Reshaping a minibinder interface by substitution

The binder covers a surface of loops and an adjoining helix on 2-C-methyl-D-erythritol 2,4-cyclodiphosphate synthase from Cytophaga hutchinsonii. Aromatic and valine side chains lie there among charged residues.

Target sequence: MKIKVGFGYDVHQLKEGRPMWLGGIQLEYTKGPDGHSDADVLIHAICDAILGAANMRDIGFHFANTDDRWKGVDSKVLLKEVCRMIREKGWEISNVDASLALEMPKINPHIERMQTALSEAMSIPVEDISIKATTNEKLGYVGREEGVNAYAVALLIKP

Starting binder, 77 residues: QLRKKLIKELKELMKEKAGDKSSVVLEVKDKNGRDALLYYNGKINRVFLFSYDEPPPDAEDFSEEELEEIIRQVRAQ

Backbone model:
């Protein structure tokens, strides 16, 4: 049995009028992350944690932002493919632990919806997906609502 | 002829599965019986197969047999 841990980190600018996609769901807000895909920073960090644990580089290596095939893609599609890739190599996902750093909107009311969406995309139980959020205490670009950070850890097991 | 009709049918089915979403992915089996994902991008109206090949092949390059089988799997969902 092999056990490997991976870590993922992502950041996106927040721009007026962009839809706020976070954790596989759309939140109601005046700003949203900017990017080539739907820019779901939480899913991207989770993908990088999973790929990192498997020593498969990062999401940008597999789904380049210059490739029109991924333009506007729902990040849940990318997450589903990442999970298929590591499972084909014999890995299983034990758990994911993730954190968001953003000032607004409030995340706590939406965590269960995020867990459900991610559970469906990853084919693991909701109880194995932990999502947390904090503000940046009004400090820096996160505190000024200019960007959002996400961090993720994934534990993979090869039986 | 037949391939073009099958490709059009597949895109219409995937567009229905996507609804108003920009993209959708369905679990399918590839021609070797392996787990694969059928990915539709509505912005470019293209279908790709995530399997063990890289880059994922475009369904427009599938044979008639491959298209018929994939369509059967999509309709079963």
């Amino acid at each position: 049995m092999k056990i490997k841990v991976g870590f993922g980190y992502d950041v996106h600018q927040l721009k007026e009028g962009r839809p706020m996609w976070l954790g596989g769901i759309q939140l109601e807000y005046t700003k949203g992350p900017d990017g080539h895909s739907d820019a779901d920073v939480l899913i991207h960090a989770i993908c990088d944690a999973i790929l990192g644990a498997a020593n498969m580089r990062d999401i940008g290596f597999h789904f380049a932002n210059t490739d029109d095939r991924w333009k506007g893609v729902d990040s849940k599609v990318l997450l589903k493919e990442v999970c298929r890739m590591i499972r084909e190599k014999g890995w299983e996902i034990s758990n994911v632990d993730a954190s968001l750093a953003l000032e607004m909107p409030k995340i706590n009311p939406h965590i269960e919806r995020m867990q459900t969406a991610l559970s469906e995309a990853m084919s693991i139980p909701v109880e194995d997906i932990s999502i947390k959020a904090t503000t940046n205490e009004k400090l820096g670009y996160v505190g000024r609502e200019e960007g959002v950070n996400a961090y993720a850890v994934a534990l993979l097991i090869k039986p | 002829q037949l391939r073009k009709k099958l490709i059009k049918e597949l895109k219409e089915l995937m567009k229905e599965k996507a609804g108003d979403k920009s993209s959708v992915v369905l679990e399918v089996k590839d021609k070797n019986g392996r787990d694969a994902l059928l990915y539709y991008n509505g912005k470019i109206n293209r279908v790709f197969l995530f399997s063990y090949d890289e880059p994922p092949p475009d369904a427009e390059d599938f044979s008639e047999e491959e298209l018929e089988e994939i369509i059967r799997q999509v309709r079963a969902q």

The binder's strands lay Tyr39, Phe48 and Phe50 against a patch that includes target Phe63, Arg69, Trp70 and Val73, while binder Val25 and Leu37 meet the target helix between Val77 and Arg84. Every structure and binding outcome here comes from computation rather than experiment. Each candidate makes substitutions in the running best binder and is compared with it.

1. Phenylalanine 48, on a strand against target Arg69, goes to aspartate, and loop tyrosine 52, against target Glu88, to glutamate. The variant is predicted to be strongly affinity-lowering. No reliable pose emerges, perhaps because two rings are lost and an acid lands beside Glu88.

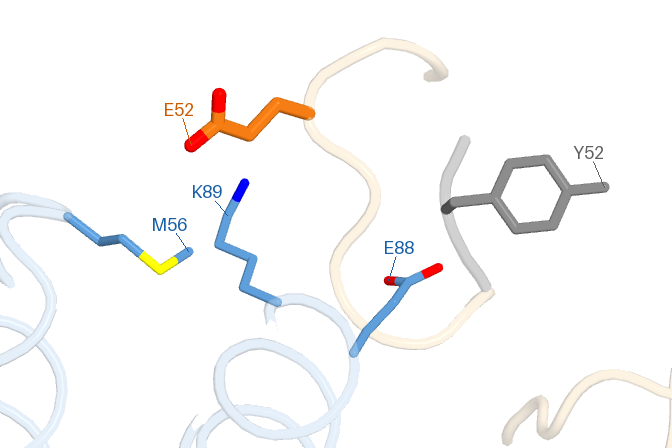
Tyrosine 52 to glutamate, overlaid on the starting pose near target Glu88 and Lys89, with the old side chain gray, the new orange and target residues blue. Dashes in these pictures mark polar contacts in a single prediction; the description keeps to bonds found in a majority of the models.

2. Strand valine 25, against target Val77 and Lys80, goes to alanine, and loop lysine 43, against target Gly72, to glutamate. In the modelled complex, this is an affinity-enhancing change, and it becomes the running best. Ala25 keeps Val77 and hydrogen-bonds to Lys80 through its backbone, although binder Glu27 loses its Lys80 salt bridge and Glu43 only grazes the target. A smaller side chain may let the strand settle closer.

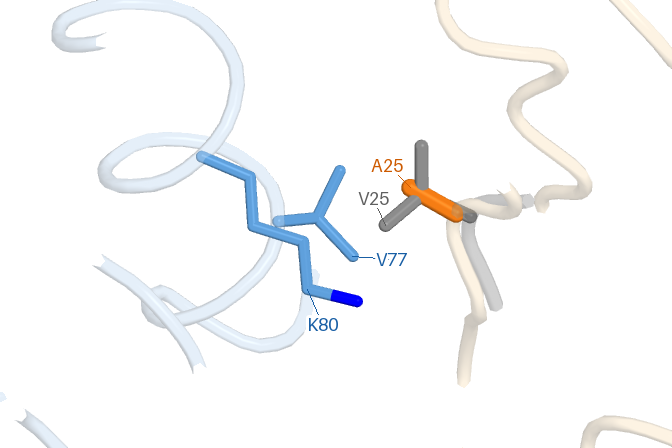
Valine 25 to alanine, with target Val77 and Lys80.

3. On the strands, leucine 37, against target Lys80, Glu81 and Arg84, goes to isoleucine, and phenylalanine 50, against target Phe63, Trp70 and Glu81, to tyrosine. The binder is now expected to bind far less readily. Its placement becomes uncertain, suggesting little room for a shifted branch, an added hydroxyl, or both.

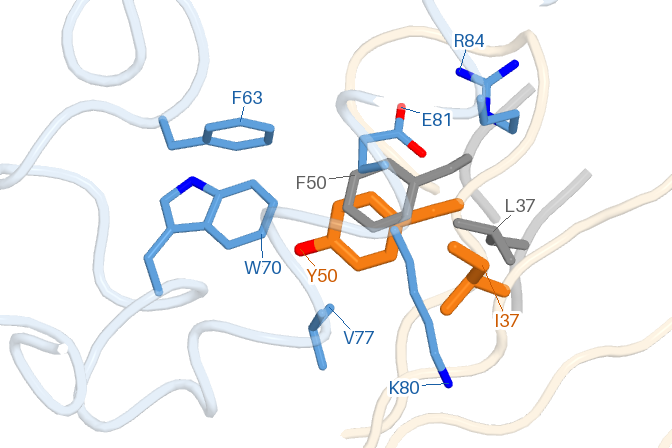
Leucine 37 to isoleucine and phenylalanine 50 to tyrosine, with target Phe63, Trp70 and Arg84.

4. Strand alanine 36, grazing target Arg84, goes to glycine. Tyrosine 39, which hydrogen-bonds to the target's Arg69 backbone and covers Trp70, Val73 and Val77, goes to glutamate. The computed binding outlook is strongly negative. No dependable complex forms, plausibly because a charge replaces a ring on a hydrophobic patch.

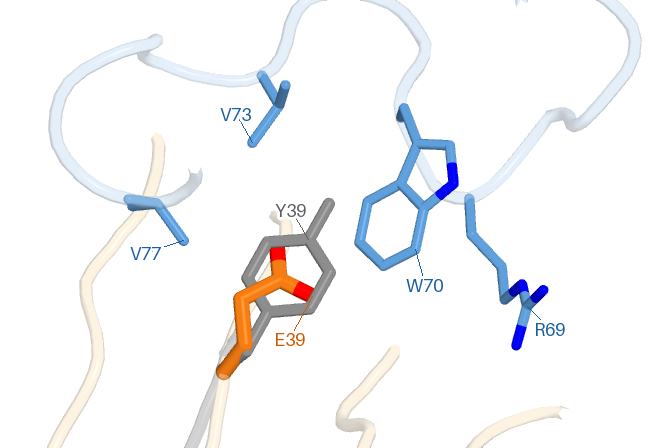
Tyrosine 39 to glutamate, with target Arg69, Trp70, Val73 and Val77.

5. Alanine 36, near target Arg84, and phenylalanine 50, on target Phe63 and Trp70, both go to valine. The prediction marks this variant as sharply affinity-lowering. It finds no convincing pose, and valine may be too short to replace the ring.

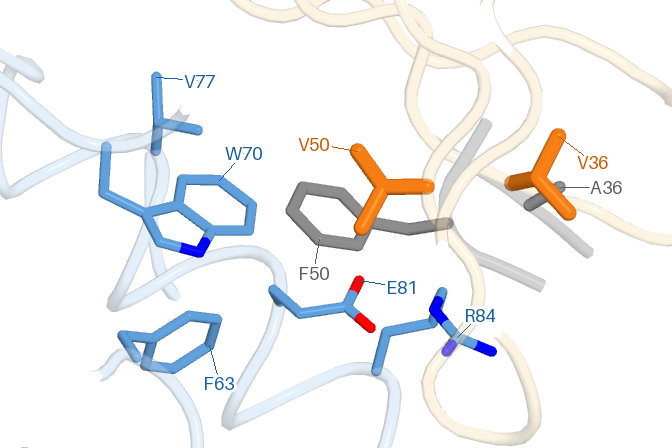
Alanine 36 and phenylalanine 50 to valine, with target Phe63, Trp70 and Arg84.

6. Phenylalanine 50, on that aromatic patch, goes to arginine, and tyrosine 52, now hydrogen-bonded to target Glu88, to phenylalanine. For the modelled complex, this is a severely affinity-reducing change. The pose is unresolved; burying a charge and removing a bonding hydroxyl could both contribute.

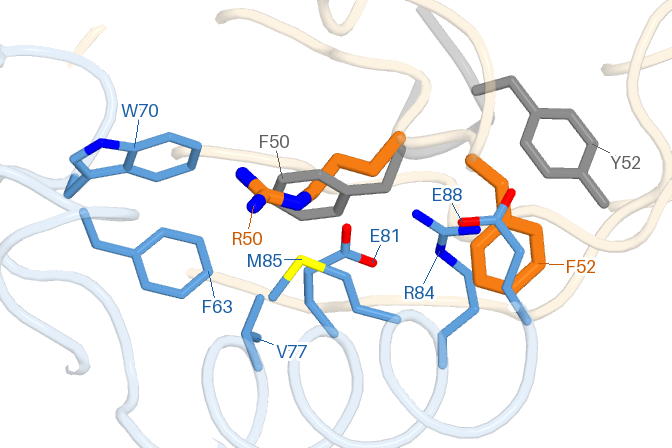
Phenylalanine 50 to arginine and tyrosine 52 to phenylalanine, overlaid on the earlier pose near target Phe63, Trp70 and Glu88.

7. Tyrosine 52, bonded to target Glu88, goes to tryptophan, and loop proline 56, brushing target Arg69 and Trp70, to tyrosine. The binder is predicted to bind about as before, so the running best stands. Trp52 rests on Glu88 without the bond, while Tyr56 lies against Arg69 and Trp70 and hydrogen-bonds to target Glu81. Binder Phe50 leaves target Phe63, so gains and losses may cancel.

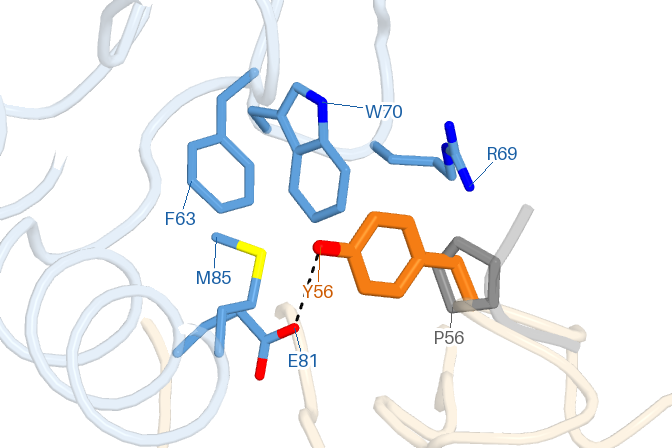
Proline 56 to tyrosine, with target Arg69, Trp70 and Glu81.

8. Loop serine 22, hydrogen-bonded to the target's Gly72 backbone, goes to tryptophan, and alanine 25, on target Val77 and Lys80, to glutamate. The predicted outlook is much worse. The binder cannot be placed reliably, possibly because the larger side chains crowd this edge.

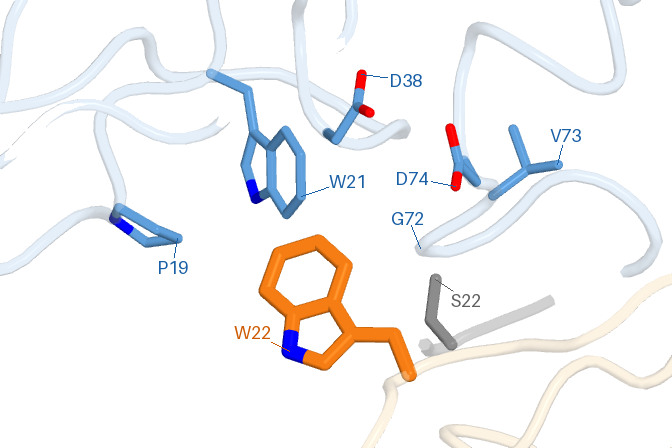
Serine 22 to tryptophan, with target Trp21, Gly72 and Asp74.

9. Serine 22, bonded to target Gly72, goes to arginine, and strand asparagine 45, without steady target contact, to aspartate. The variant is computed to be strongly affinity-lowering. Arg22 only skims target Asp38 and Gly72, Asp45 finds no partner, and binder Ala25 loses its bond to target Lys80. The unreplaced hydrogen bonds may explain the drop.

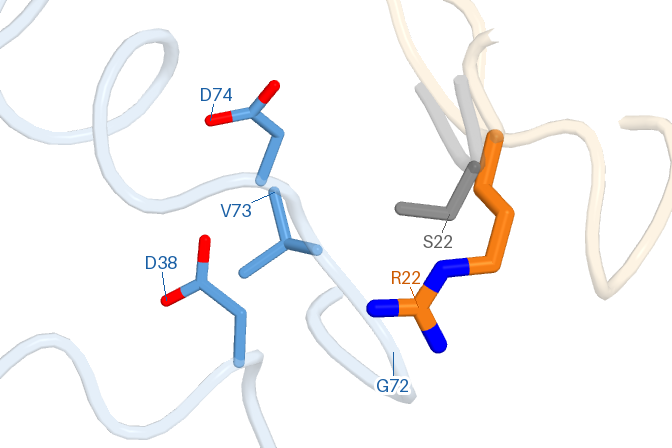
Serine 22 to arginine, with target Asp38, Gly72 and Asp74.

10. Serine 22, bonded to target Gly72, again goes to arginine, while strand valine 24, brushing target Val77, goes to isoleucine. In the modelled complex, the pair enhances affinity and is carried forward. Arg22 lies against target Trp21 and forms salt bridges with Asp38 and Asp74. Ile24 still only brushes Val77, and binder Pro56 settles onto target Trp70. The acidic patch plausibly suits arginine, but candidate 9 shows that the accompanying substitution matters.

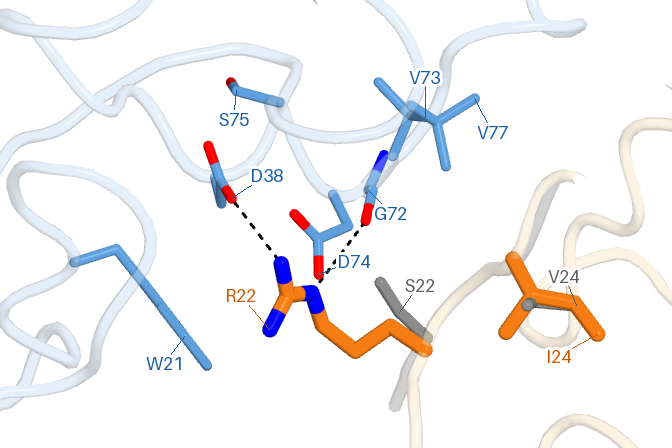
Serine 22 to arginine and valine 24 to isoleucine, with target Trp21, Asp38, Asp74 and Val77.

11. Loop isoleucine 44, grazing target Asp68 and Arg69, goes to proline, and tyrosine 52, now without a steady partner, to glycine. The binder is expected to bind much less readily. Pro44 loses touch and Gly52 skims target Arg84. Binder Ala25 and Asn41 each lose a hydrogen bond, and Phe50 leaves target Phe63, suggesting that altered loops shift the sheet.

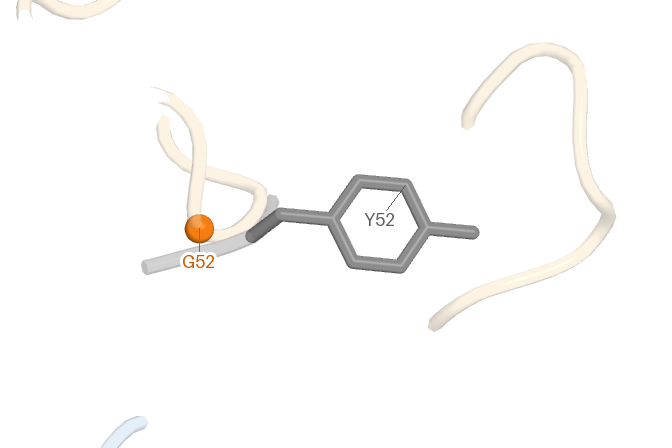
Tyrosine 52 to glycine, with no target residue near enough to draw.

12. Glutamate 43, grazing target Lys71 and Gly72, goes to histidine, and proline 56, on target Trp70, to glutamate. The computed outlook is strongly negative. His43 bonds to the Gly72 backbone and Glu56 pairs with target Arg69. However, binder Phe50 leaves target Phe63, binder Ser51 loses its bond to target Arg84, and binder Lys21 approaches the like charge of target Lys76. These costs apparently outweigh the gains.

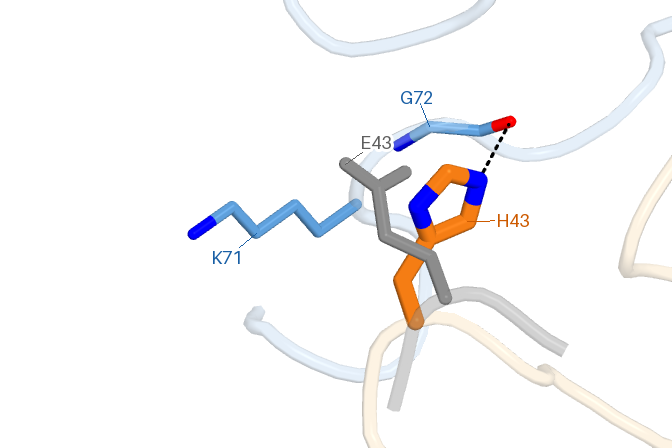
Glutamate 43 to histidine, with target Lys71 and Gly72.

13. Strand glutamate 27, without steady target contact, goes to valine, and loop serine 51, whose backbone bonds to target Arg84, to asparagine. The variant is predicted to lower affinity greatly. Asn51 keeps the bond, Val27 gains nothing, and binder Ala25 slips off target Val77. The contacts hardly explain so large a drop.

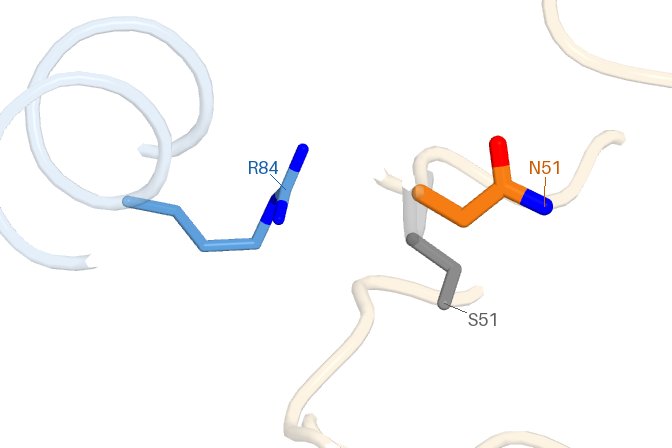
Serine 51 to asparagine, with target Arg84.

14. Isoleucine 44, grazing target Arg69, goes to proline; unpartnered tyrosine 52 to glycine; and phenylalanine 50, on target Phe63, Trp70 and Glu81, to methionine. For the modelled complex, this is a heavily affinity-reducing change. Met50 misses Phe63, and binder Leu37 leaves target Arg84. Methionine cannot take sole blame, since the other two substitutions fare badly together in candidate 11.

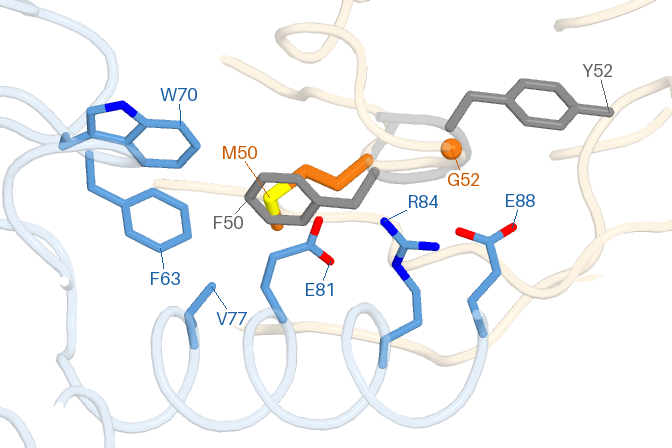
Phenylalanine 50 to methionine and tyrosine 52 to glycine, with target Phe63, Trp70 and Arg84.

15. Glutamate 27 goes to aspartate, tyrosine 52 to glycine and loop proline 57 to isoleucine; none of the old residues steadily touches the target. The binder is now predicted to bind more readily and becomes the running best. Asp27 forms a salt bridge with target Lys80, Gly52 takes over binder Ser51's backbone bond to target Arg84, and Ile57 has no steady partner. Glycine may help the loop reach Arg84 here, which casts suspicion on Pro44 in candidates 11 and 14.

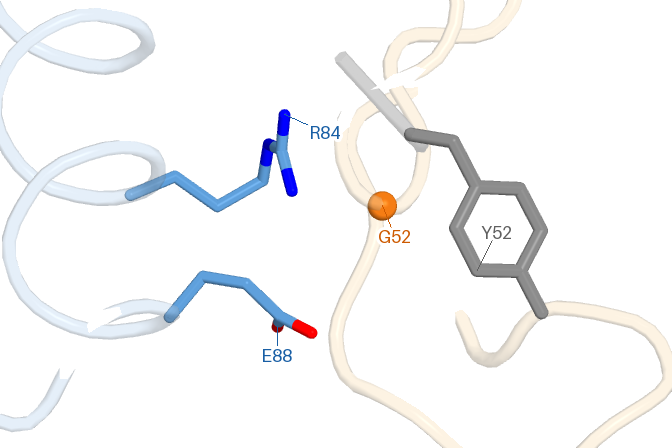
Tyrosine 52 to glycine, with target Arg84 and Glu88.

16. Strand arginine 46 goes to isoleucine and helix glutamate 66 to leucine; neither starts with steady target contact. The predicted outlook is far poorer. Ile46 meets target Arg69, Leu66 makes no lasting contact, and binder Pro56 leaves target Trp70. These modest shifts leave the result largely unexplained.

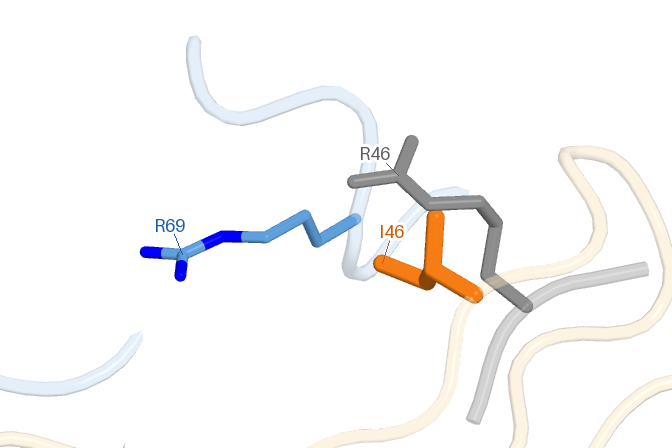
Arginine 46 to isoleucine, with target Arg69.

17. Tyrosine 39, spanning target Arg69, Trp70, Val73 and Val77, goes to lysine, and phenylalanine 48, on Arg69, to leucine. The variant is computed to be severely affinity-lowering. No trustworthy pose results, which together with candidate 4 suggests that this patch prefers a ring to either charge.

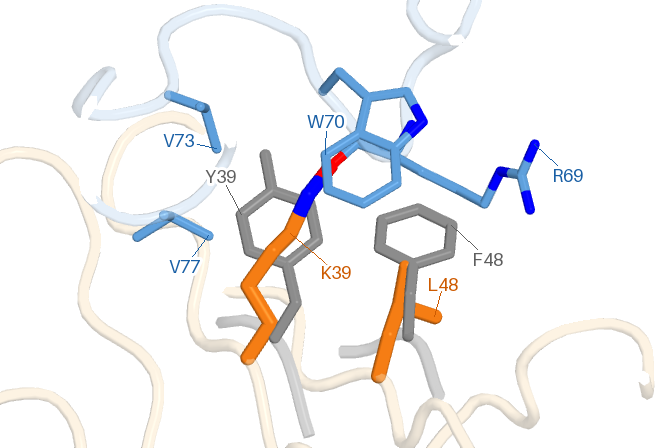
Tyrosine 39 to lysine and phenylalanine 48 to leucine, with target Arg69, Trp70, Val73 and Val77.

18. Arginine 22, now only brushing target Trp21, Asp38 and Gly72, goes to lysine; leucine 37, on the target helix, to proline; and glutamate 43, near Gly72, to histidine. In the modelled complex, this greatly reduces affinity. His43 meets Gly72, but Lys22 disengages and Pro37 misses target Glu81. Binder Ser23 and Phe50 lose target Asp74 and Phe63, respectively. Proline may distort the strand.

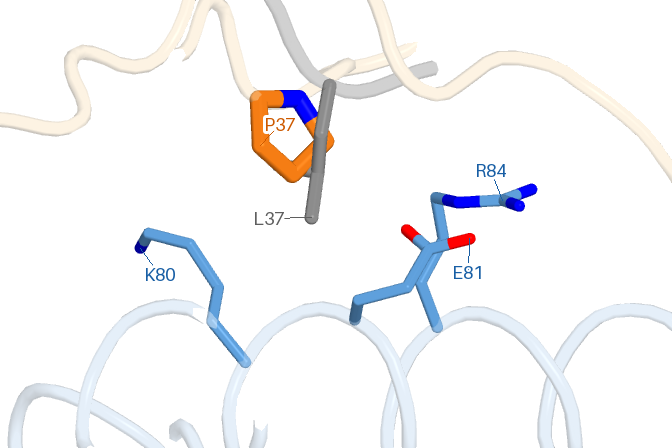
Leucine 37 to proline, with target Lys80, Glu81 and Arg84.

Candidate 15 is the overall best, with a confidently modelled interface and far better predicted binding than the start. It accumulates Arg22, Ile24, Ala25, Asp27, Glu43, Gly52 and Ile57.

Final binder: QLRKKLIKELKELMKEKAGDKRSIALDVKDKNGRDALLYYNGEINRVFLFSGDEPPIDAEDFSEEELEEIIRQVRAQ

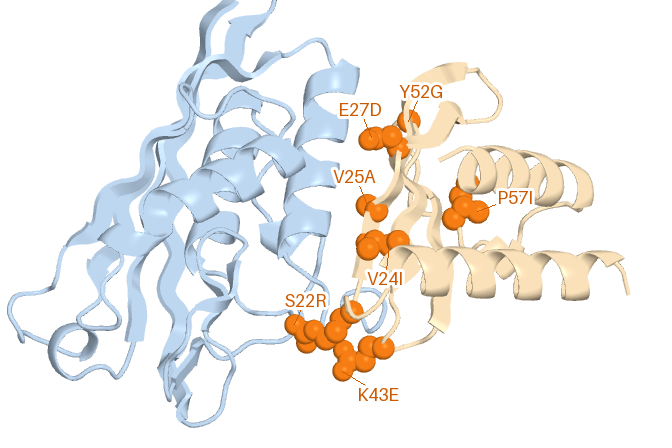
The final complex, with the target pale blue, the binder pale orange and side chains that differ from the start as orange spheres.

The predictions favor a binder that keeps its hydrophobic center: Tyr39 over target Trp70, Val73 and Val77, Phe50 against target Phe63 and Trp70, Phe48 on target Arg69, and Leu37 along the target helix. Around it, they favor polar Ser23 and Asn41 bonding to the target backbone, a small Ala25 beside target Val77, and a loop backbone that reaches target Arg84. At the rim, binder Asp27, Arg34 and Asp53 complement target Lys80, Glu88 and Lys89, respectively. Binder Arg22 can reach the acidic patch, though its salt bridges do not persist.

The predictions disfavor candidates that put charge at binder position 39, replace Leu37 or Phe50 even conservatively, or put proline at 44. Because the substitutions arrive in groups, these preferences are inferences from combinations.